Student: The target is the DUF1684 domain-containing protein from Chloroflexia bacterium, and the binder is a 63-residue minibinder.

Target sequence: MTDAPTKLDGFRQRKDVFFKEHAQSPLSDAQKIVFTHLNYFPENADLRLALDIDTAGEGIGEEVTIGTVSGEAKQYVRAGRVHFEVERQPVSLTVFKEQTRGNYFVPFRDTTAGQETYEVGRYLEPKLLPDGRLSMDFNLVYNPYCAYNTGWACPIPPFENVVKAPIRAGETLPNLPKDERPVH

Starting binder sequence: RKKFFFLSEKELERLYRMFGLNEEEQEALIEFVEEFEEEDDEEDPDYLYEFITQIVGMIKRSR

The two are predicted to dock like this:
């Protein structure tokens, strides 16, 4: 599966093009000049998961306010929780949606934050599989735009999604100078 | 316009509703999709839908 230049490789190549060239990229013009590619952990097949969504817990189905880096707050609904292991440690993450029909969204902060990865946290958008499980491929984890520049309203992972294990998959810190000027 | 679209109008409307895109955002999505359709990459059209879905999500999460 990981042998071929597959979906992940193509995905990342297209994302590099988007970051370097597109007007909706978080990169400043100066950053685009020196940008070549995003950085990632090595692909980790053990963190490409398909997980049951646990809807039995407290607060599931309720609206929740999630703060952002800008100080703005955003409204989400707890859709459920997923449970898995990282380095034999149990980990749980709450899965959110913006409304009853939104895409799934998992903001999280793990022990790599502030070292290999952005200190505030990272994001995953799981996909619902035909069998009702969520595709939780952490190799698709991405940095909020706030990792690259200021001026964005990026959700801060709520405390329930601050986990004590290192999720070593997906995006790491870029080799770019952080541009502190507002973007947009 | 419809030339080189790998996404159907139905798939685009699903994205509009899923992310609550306003008219300006819908136009930006169309422009973005057209930009990548110039490549004759027919090996994985479902993969391109997945990619575009993540990019739209990324942008919306940041606003």
């Amino acid at each position: 599966m990981t042998d071929a230049p597959t979906k992940l490789d193509g995905f990342r190549q297209r994302k590099d093009v988007f970051f370097k060239e597109h007007a909706q990229s978080p990169l400043s013009d100066a950053q685009k000049i020196v940008f070549t590619h995003l950085n990632y952990f090595p692909e980790n097949a053990d963190l490409r998961l398909a997980l049951d969504i646990d809807t039995a817990g407290e607060g599931i189905g309720e609206e929740v306010t999630i703060g952002t880096v800008s100080g703005e707050a955003k409204q989400y609904v707890r859709a459920g929780r997923v449970h898995f292991e990282v380095e034999r440690q149990p980990v749980s993450l709450t899965v959110f949606k913006e409304q009853t029909r939104g895409n799934y969204f998992v903001p999280f902060r793990d022990t790599t934050a502030g070292q290999e990865t952005y200190e505030v946290g990272r994001y995953l958008e799981p996909k619902l599989l035909p069998d009702g499980r969520l595709s939780m491929d952490f190799n698709l984890v991405y940095n909020p735009y706030c990792a690259y520049n200021t001026g964005w309203a990026c959700p801060i992972p709520p405390f329930e999604n601050v986990v004590k294990a290192p999720i070593r998959a997906g995006e790491t810190l870029p080799n770019l100078p952080k541009d502190e000027r507002p973007v947009h | 316009r419809k030339k080189f679209f790998f996404l159907s109008e139905k798939e685009l409307e699903r994205l509009y509703r899923m992310f609550g895109l306003n008219e300006e955002e819908q136009e930006a999505l169309i422009e973005f999709v057209e930009e990548f359709e110039e490549e004759d990459d027919e090996e994985d059209p479902d993969y391109l839908y997945e990619f575009i879905t993540q990019i739209v999500g990324m942008i919306k999460r940041s606003r």

Tutor: Everything we discuss, from the structures to the effect of each change on binding, is a computer prediction and not a laboratory measurement.

Student: The first mutant is S62→L. S62 is near the end of the binder's helix 4, against the target's Y145 and W152, and its backbone hydrogen-bonds with the backbone of A153. What does a bigger, greasier side chain do?

Tutor: It is expected to hurt, so the starting design stays the baseline. The model doesn't settle on a trustworthy placement for L62, so there are no new contacts to read. One inference is that leucine is too bulky for a spot that serine fills comfortably.

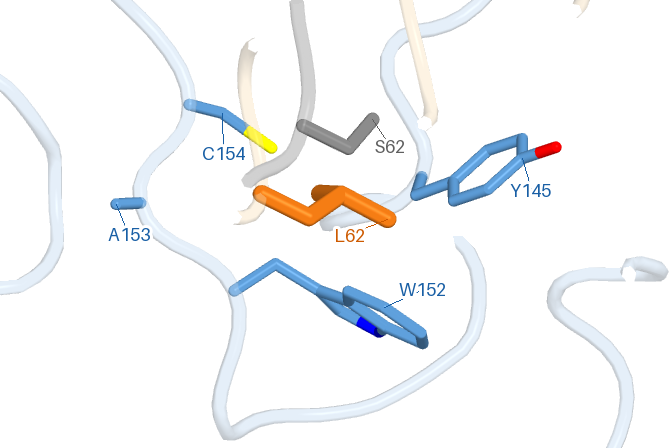
Close-up of S62→L, with the old side chain in gray, the new one in orange and the target's Y145, W152, A153 and C154 in blue. Here and below, any dashes link polar atoms that lie close in one sampled model; the text goes by what most predictions agree on, which may be fewer bonds.

Student: Next is E35→D on binder helix 2. E35 hydrogen-bonds to the target's H22. Does the shorter acid still manage?

Tutor: Predicted affinity is about unchanged, and the baseline stays as it was. D35 keeps the hydrogen bond to H22. Both side chains carry the same acidic group, which probably explains why the swap is neutral.

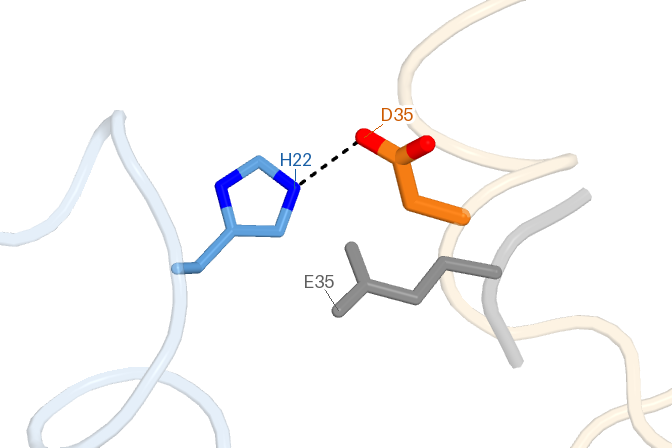
Close-up of E35→D beside the target's H22.

Student: Back to position 62, now with S62→V. The serine is still the one touching Y145 and W152 and pairing with A153 through its backbone. Is valine too greasy as well?

Tutor: This one comes out level with the baseline, which is kept. V62 holds on to Y145, W152 and the backbone pairing with A153, and it also reaches C154. Next door, the binder's R61 trades its backbone hydrogen bond to K74 for a side-chain one to the backbone of Y104. Since valine is tolerated and leucine isn't, size seems to matter more here than greasiness.

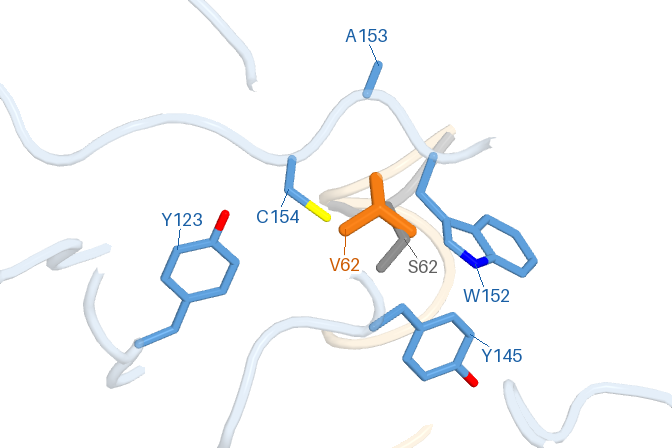
Close-up of S62→V with the target's Y123, Y145, W152, A153 and C154.

Student: The following mutant is F36→Y. F36 is on helix 2 and lies against V17 and F18 of the target. What does one added hydroxyl do?

Tutor: No real difference is predicted, so the baseline doesn't move. Y36 still covers V17 and F18, and its side chain gains a hydrogen bond to the backbone of F18. Elsewhere, the binder's R63 loses its backbone hydrogen bond to K74. The ring is probably what counts, with the new bond and the lost one perhaps offsetting each other.

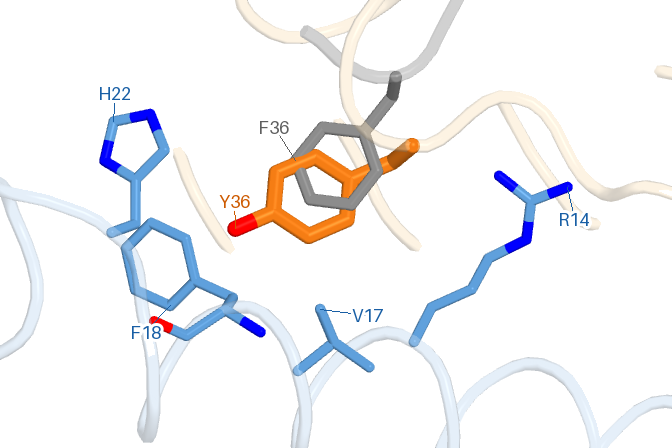
Close-up of F36→Y with the target's R14, V17, F18 and H22.

Student: Now four changes at once: D44→K, Y47→H, I55→Q and S62→A. D44 is in a loop close to the target's K7. Y47, on helix 4, lies over K7, G10 and F11, and its side chain hydrogen-bonds to the backbone of F11. I55 rests on F18, and S62 has the contacts we've covered. How does the set do?

Tutor: A predicted loss, and the baseline stands. None of the four new residues has a placement we can trust, so the contacts can't say which one is to blame. Chemically, K44 puts a positive charge near K7, also positive, and Q55 offers a polar side chain to greasy F18. Either could contribute.

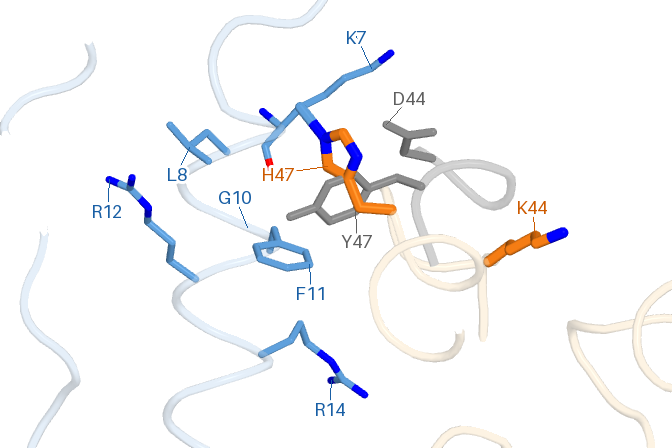
Close-up of Y47→H and D44→K with the target's K7, L8, G10, F11, R12 and R14.

Student: Another group of four: D44→Q, Y47→F, G57→Q and R61→Q. D44 and Y47 are where we left them. G57, on helix 4, is close to E125 and Y142. R61 looks busy: salt bridges with E98 and E125, contact with F105 and Y123, and a backbone hydrogen bond to K74. What happens?

Tutor: Predicted affinity is lower, and the baseline is unchanged. Again the new side chains can't be placed reliably, and the blame can't be divided. The clearest suspect is R61→Q, because neutral glutamine can't form salt bridges with E98 and E125.

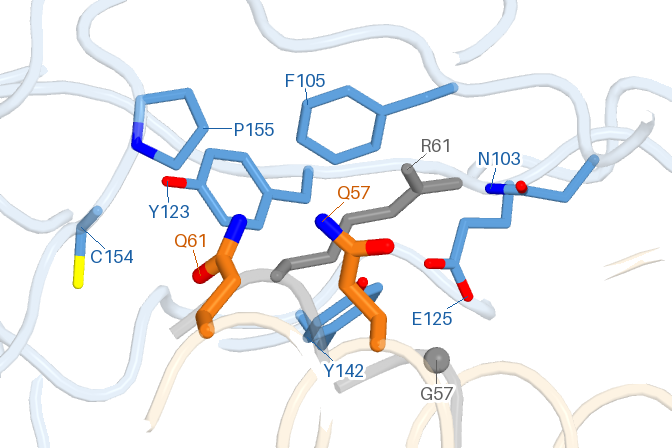
Close-up of R61→Q and G57→Q with the target's N103, F105, Y123, E125, Y142, C154 and P155.

Student: The next mutant is E11→Q, on helix 1. E11 has no lasting contact with the target. Can a change there matter?

Tutor: It is expected to help, so the baseline now carries Q11. Yet Q11 doesn't touch the target either. The differences lie elsewhere: the binder's E38 now rests against R14, while Y47 lets go of F11. Those contacts don't really explain the gain, and I'd leave the reason open.

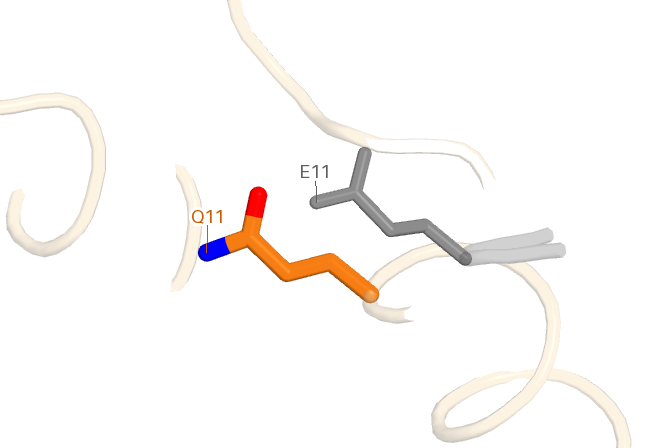
Close-up of E11→Q, where no target residue is close enough to be drawn.

Student: On that new baseline, Y47→W. Y47 now touches mainly K7. Does a larger aromatic do better?

Tutor: No, a loss is predicted, and the baseline with Q11 remains. W47 actually touches more locally: K7, L8 and F11, plus a side-chain hydrogen bond to the backbone of K7. But F36 loses V17, and E38 loses both its contact and its salt bridge with R14. The likely reading is that the bulkier tryptophan gains its contacts at the expense of its neighbours'.

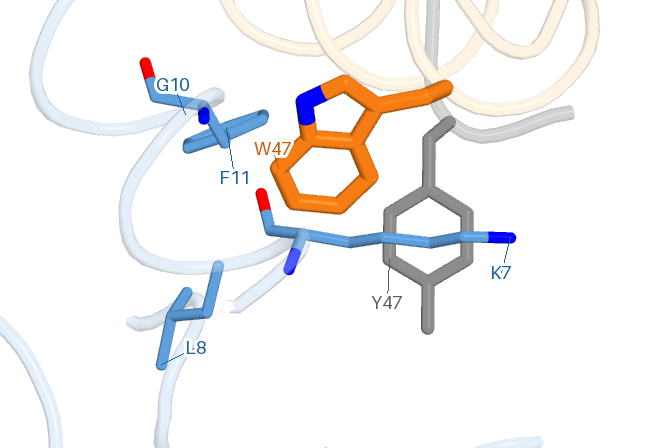
Close-up of Y47→W with the target's K7, L8, G10 and F11.

Student: Tryptophan again, this time F19→W on helix 1. F19 lies against N103 of the target. What does the model say?

Tutor: The change is expected to hurt, and the baseline stays put. W19 leaves N103 for E125, and its backbone hydrogen-bonds to R101. Y47 regains F11 and L48 touches R14, but E38 again loses its contact and salt bridge with R14. Losing that charge pairing may be part of the cost.

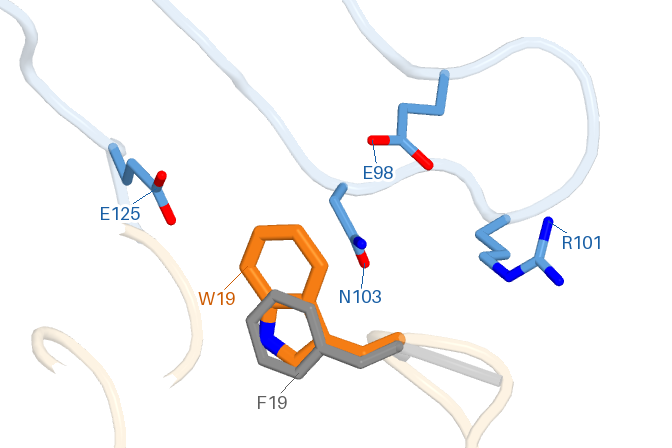
Close-up of F19→W with the target's E98, R101, N103 and E125.

Student: M58→F comes next. M58 is in the middle of helix 4, touching K15, Y142 and Y145. Would an aromatic ring suit those tyrosines?

Tutor: Apparently not: this is a large predicted loss, and the baseline is kept. F58 has no dependable placement, so its contacts are unknown. A plausible reason is that a rigid ring can't adapt to this crowded spot as flexible methionine does.

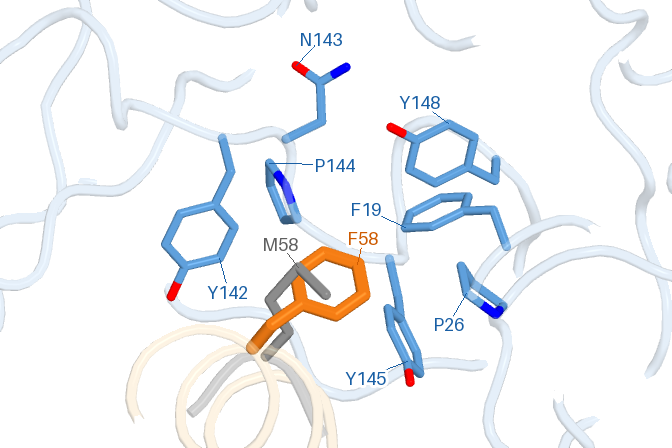
Close-up of M58→F with the target's F19, P26, Y142, N143, P144, Y145 and Y148.

Student: Then R63→Q, at the very last residue. R63 makes a backbone hydrogen bond to the target's K74. Does its side chain matter?

Tutor: It seems to. A gain is predicted, and the baseline now has both Q11 and Q63. Q63 itself is only loosely placed near E72, K74 and A153, without the hydrogen bond. Further away, Y47 touches F11 again, and its side chain hydrogen-bonds to the backbone of K7. One possible reason for the gain is that neutral glutamine removes a positive charge from beside K74.

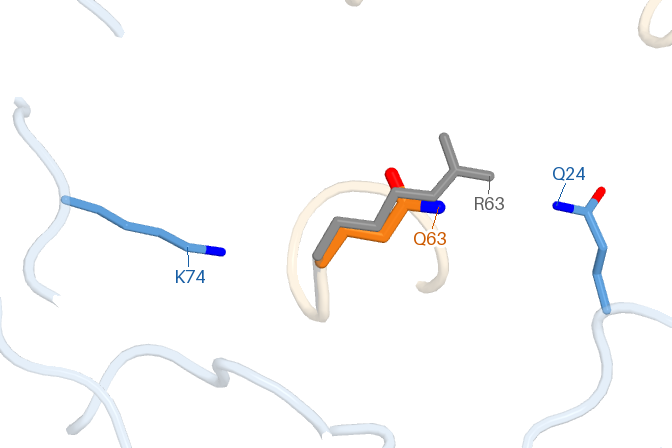
Close-up of R63→Q with the target's Q24 and K74.

Student: Four together now: F32→I, E50→S, G57→A and R61→S. F32, on helix 2, covers F18 and H22. E50, on helix 4, forms a salt bridge with K127. G57 is near E125 and Y142, and R61 has its salt bridges with E98 and E125. What is the verdict?

Tutor: Predicted affinity is much lower, and the baseline holds. I32 keeps F18 and H22 and adds Q24, and A57 stays about where the glycine was. S50 only touches L140, and S61 keeps just a backbone pairing with A153. The whole binder also shifts: D46 picks up K127, but D41 loses its salt bridge with R14. The lost charge pairs at 50 and 61 are the likeliest cause, though the group can't be separated.

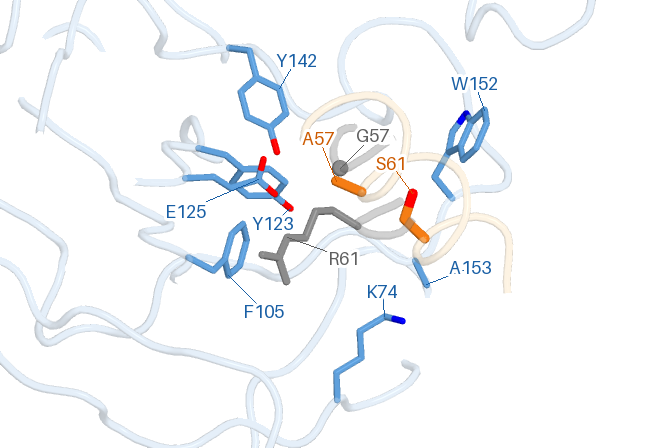
Close-up of R61→S and G57→A with the target's K74, F105, Y123, E125, Y142, W152 and A153.

Student: A single change again, F51→D. F51, on helix 4, lies across F11, R14 and K15. With two positive residues there, is an acid welcome?

Tutor: The prediction is a loss, so the baseline stays. D51 does form a salt bridge with R14 and still touches F11. However, F36 gives up V17, F18 and its backbone hydrogen bond to R14. The new charge pair probably doesn't make up for losing a broad greasy ring.

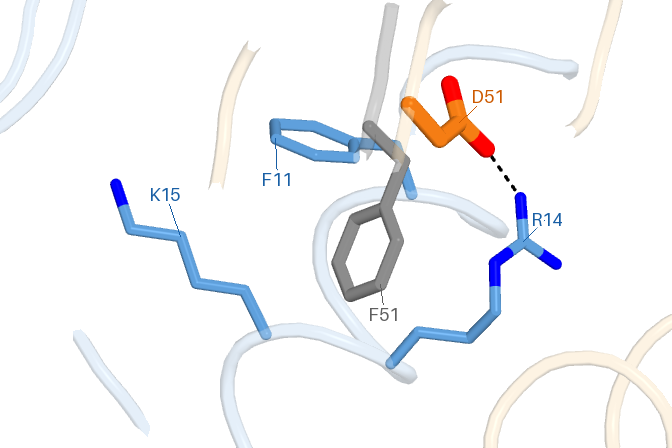
Close-up of F51→D with the target's F11, R14 and K15.

Student: What about K60→F, on helix 4? K60 comes near the target's K74 but does little else.

Tutor: It is predicted to weaken binding, and the baseline is unchanged. F60 turns up against R101. No other contact is reported lost, so the contacts don't explain the result.

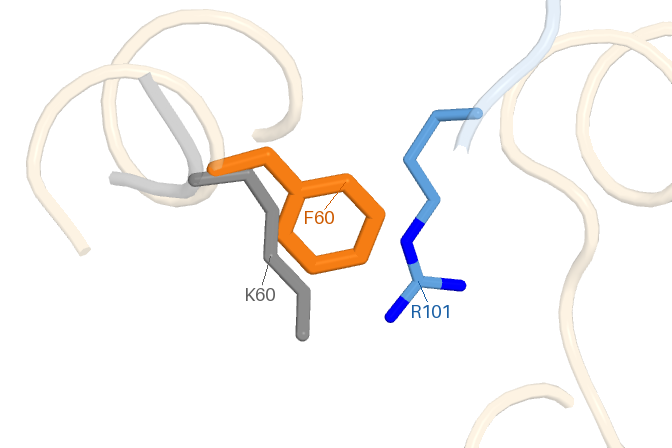
Close-up of K60→F beside the target's R101.

Student: Another set: E37→H, D41→E, L48→I and I55→L. E37 and L48 are both close to R14, D41 has a salt bridge with R14, and I55 rests on F18. These look mild. Are they?

Tutor: Not together. The set brings a large predicted loss, and the baseline survives. L55 still meets F18, but H37, E41 and I48 have no lasting contact with the target. E38 also leaves R14, and F36 loses V17 and H22. Weaker charge pairing around R14 is a reasonable suspect, but no one change can be singled out.

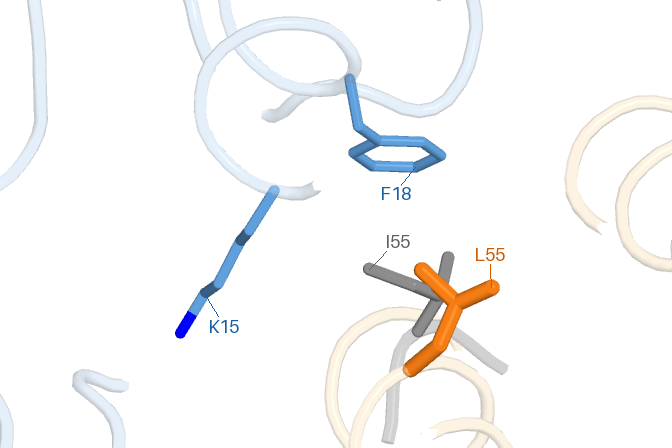
Close-up of I55→L with the target's K15 and F18.

Student: And R17→D, F32→L, I55→V and S62→A? In this baseline R17, on helix 1, has no steady contact, though it began near R101. F32 covers F18 and H22, and I55 rests on F18. S62 touches Y145 and W152, hydrogen-bonds to the backbone of Y145, and pairs with A153 through its backbone.

Tutor: This mutant shows a predicted gain and becomes the baseline. L32 keeps F18 and H22, V55 keeps F18, and A62 keeps Y145, W152 and the A153 pairing, losing only the side-chain hydrogen bond. D17 now sits near R101, where opposite charges should suit each other better than two arginines did. That is an inference, and the credit belongs to the group.

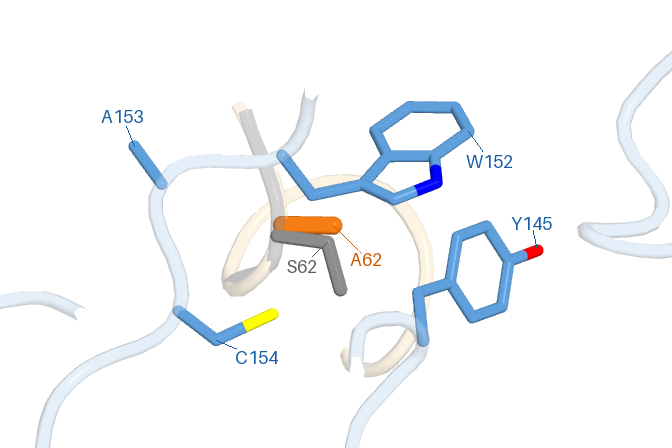
Close-up of S62→A with the target's Y145, W152, A153 and C154.

Student: So which design ends up best?

Tutor: That last one, with E11→Q, R17→D, F32→L, I55→V, S62→A and R63→Q. Its predicted affinity is far higher than the starting design's, though whether it really binds is unknown.

Final binder sequence: RKKFFFLSEKQLERLYDMFGLNEEEQEALIELVEEFEEEDDEEDPDYLYEFITQVVGMIKRAQ

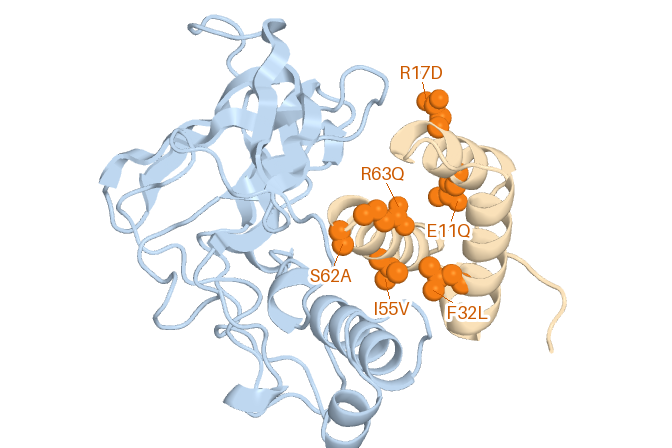
The whole final complex, with the target in pale blue, the binder in pale orange, and the side chains that differ from the start as orange spheres.

Student: What does this target want from a binder, then?

Tutor: The predictions favor greasy contact flanked by well-placed charges. On helix 4, F51 should stay a broad ring over F11, R14 and K15, and M58 should stay flexible among K15, Y142 and Y145. Y47 looks best as tyrosine: tryptophan alone hurts, while histidine and phenylalanine appear only in losing groups. Facing F18, position 36 accepts phenylalanine or tyrosine. Positions 32 and 55 seem to want greasy side chains; leucine and valine there belong to the final design, but their separate effects are unknown.

Student: And the charges?

Tutor: The target offers K7, R14 and K127 to acids, and the final design answers with D44, E38 and D41, and E50. Position 35 needs an acid for H22, and either length will do. R61 should probably stay arginine, between E98 and E125, since both replacements sit in losing groups.

Student: What should I avoid?

Tutor: Bulk at position 62, where serine, alanine or valine is predicted to fit but leucine isn't. Also avoid tryptophan at 19 and phenylalanine at 60. Be wary of positive charge near K74 and R101: glutamine at 63 helps by itself, while aspartate at 17 has only been tried in a group. And E11→Q is a reminder that a predicted gain can come from a residue that never touches the target, for reasons the contacts don't show.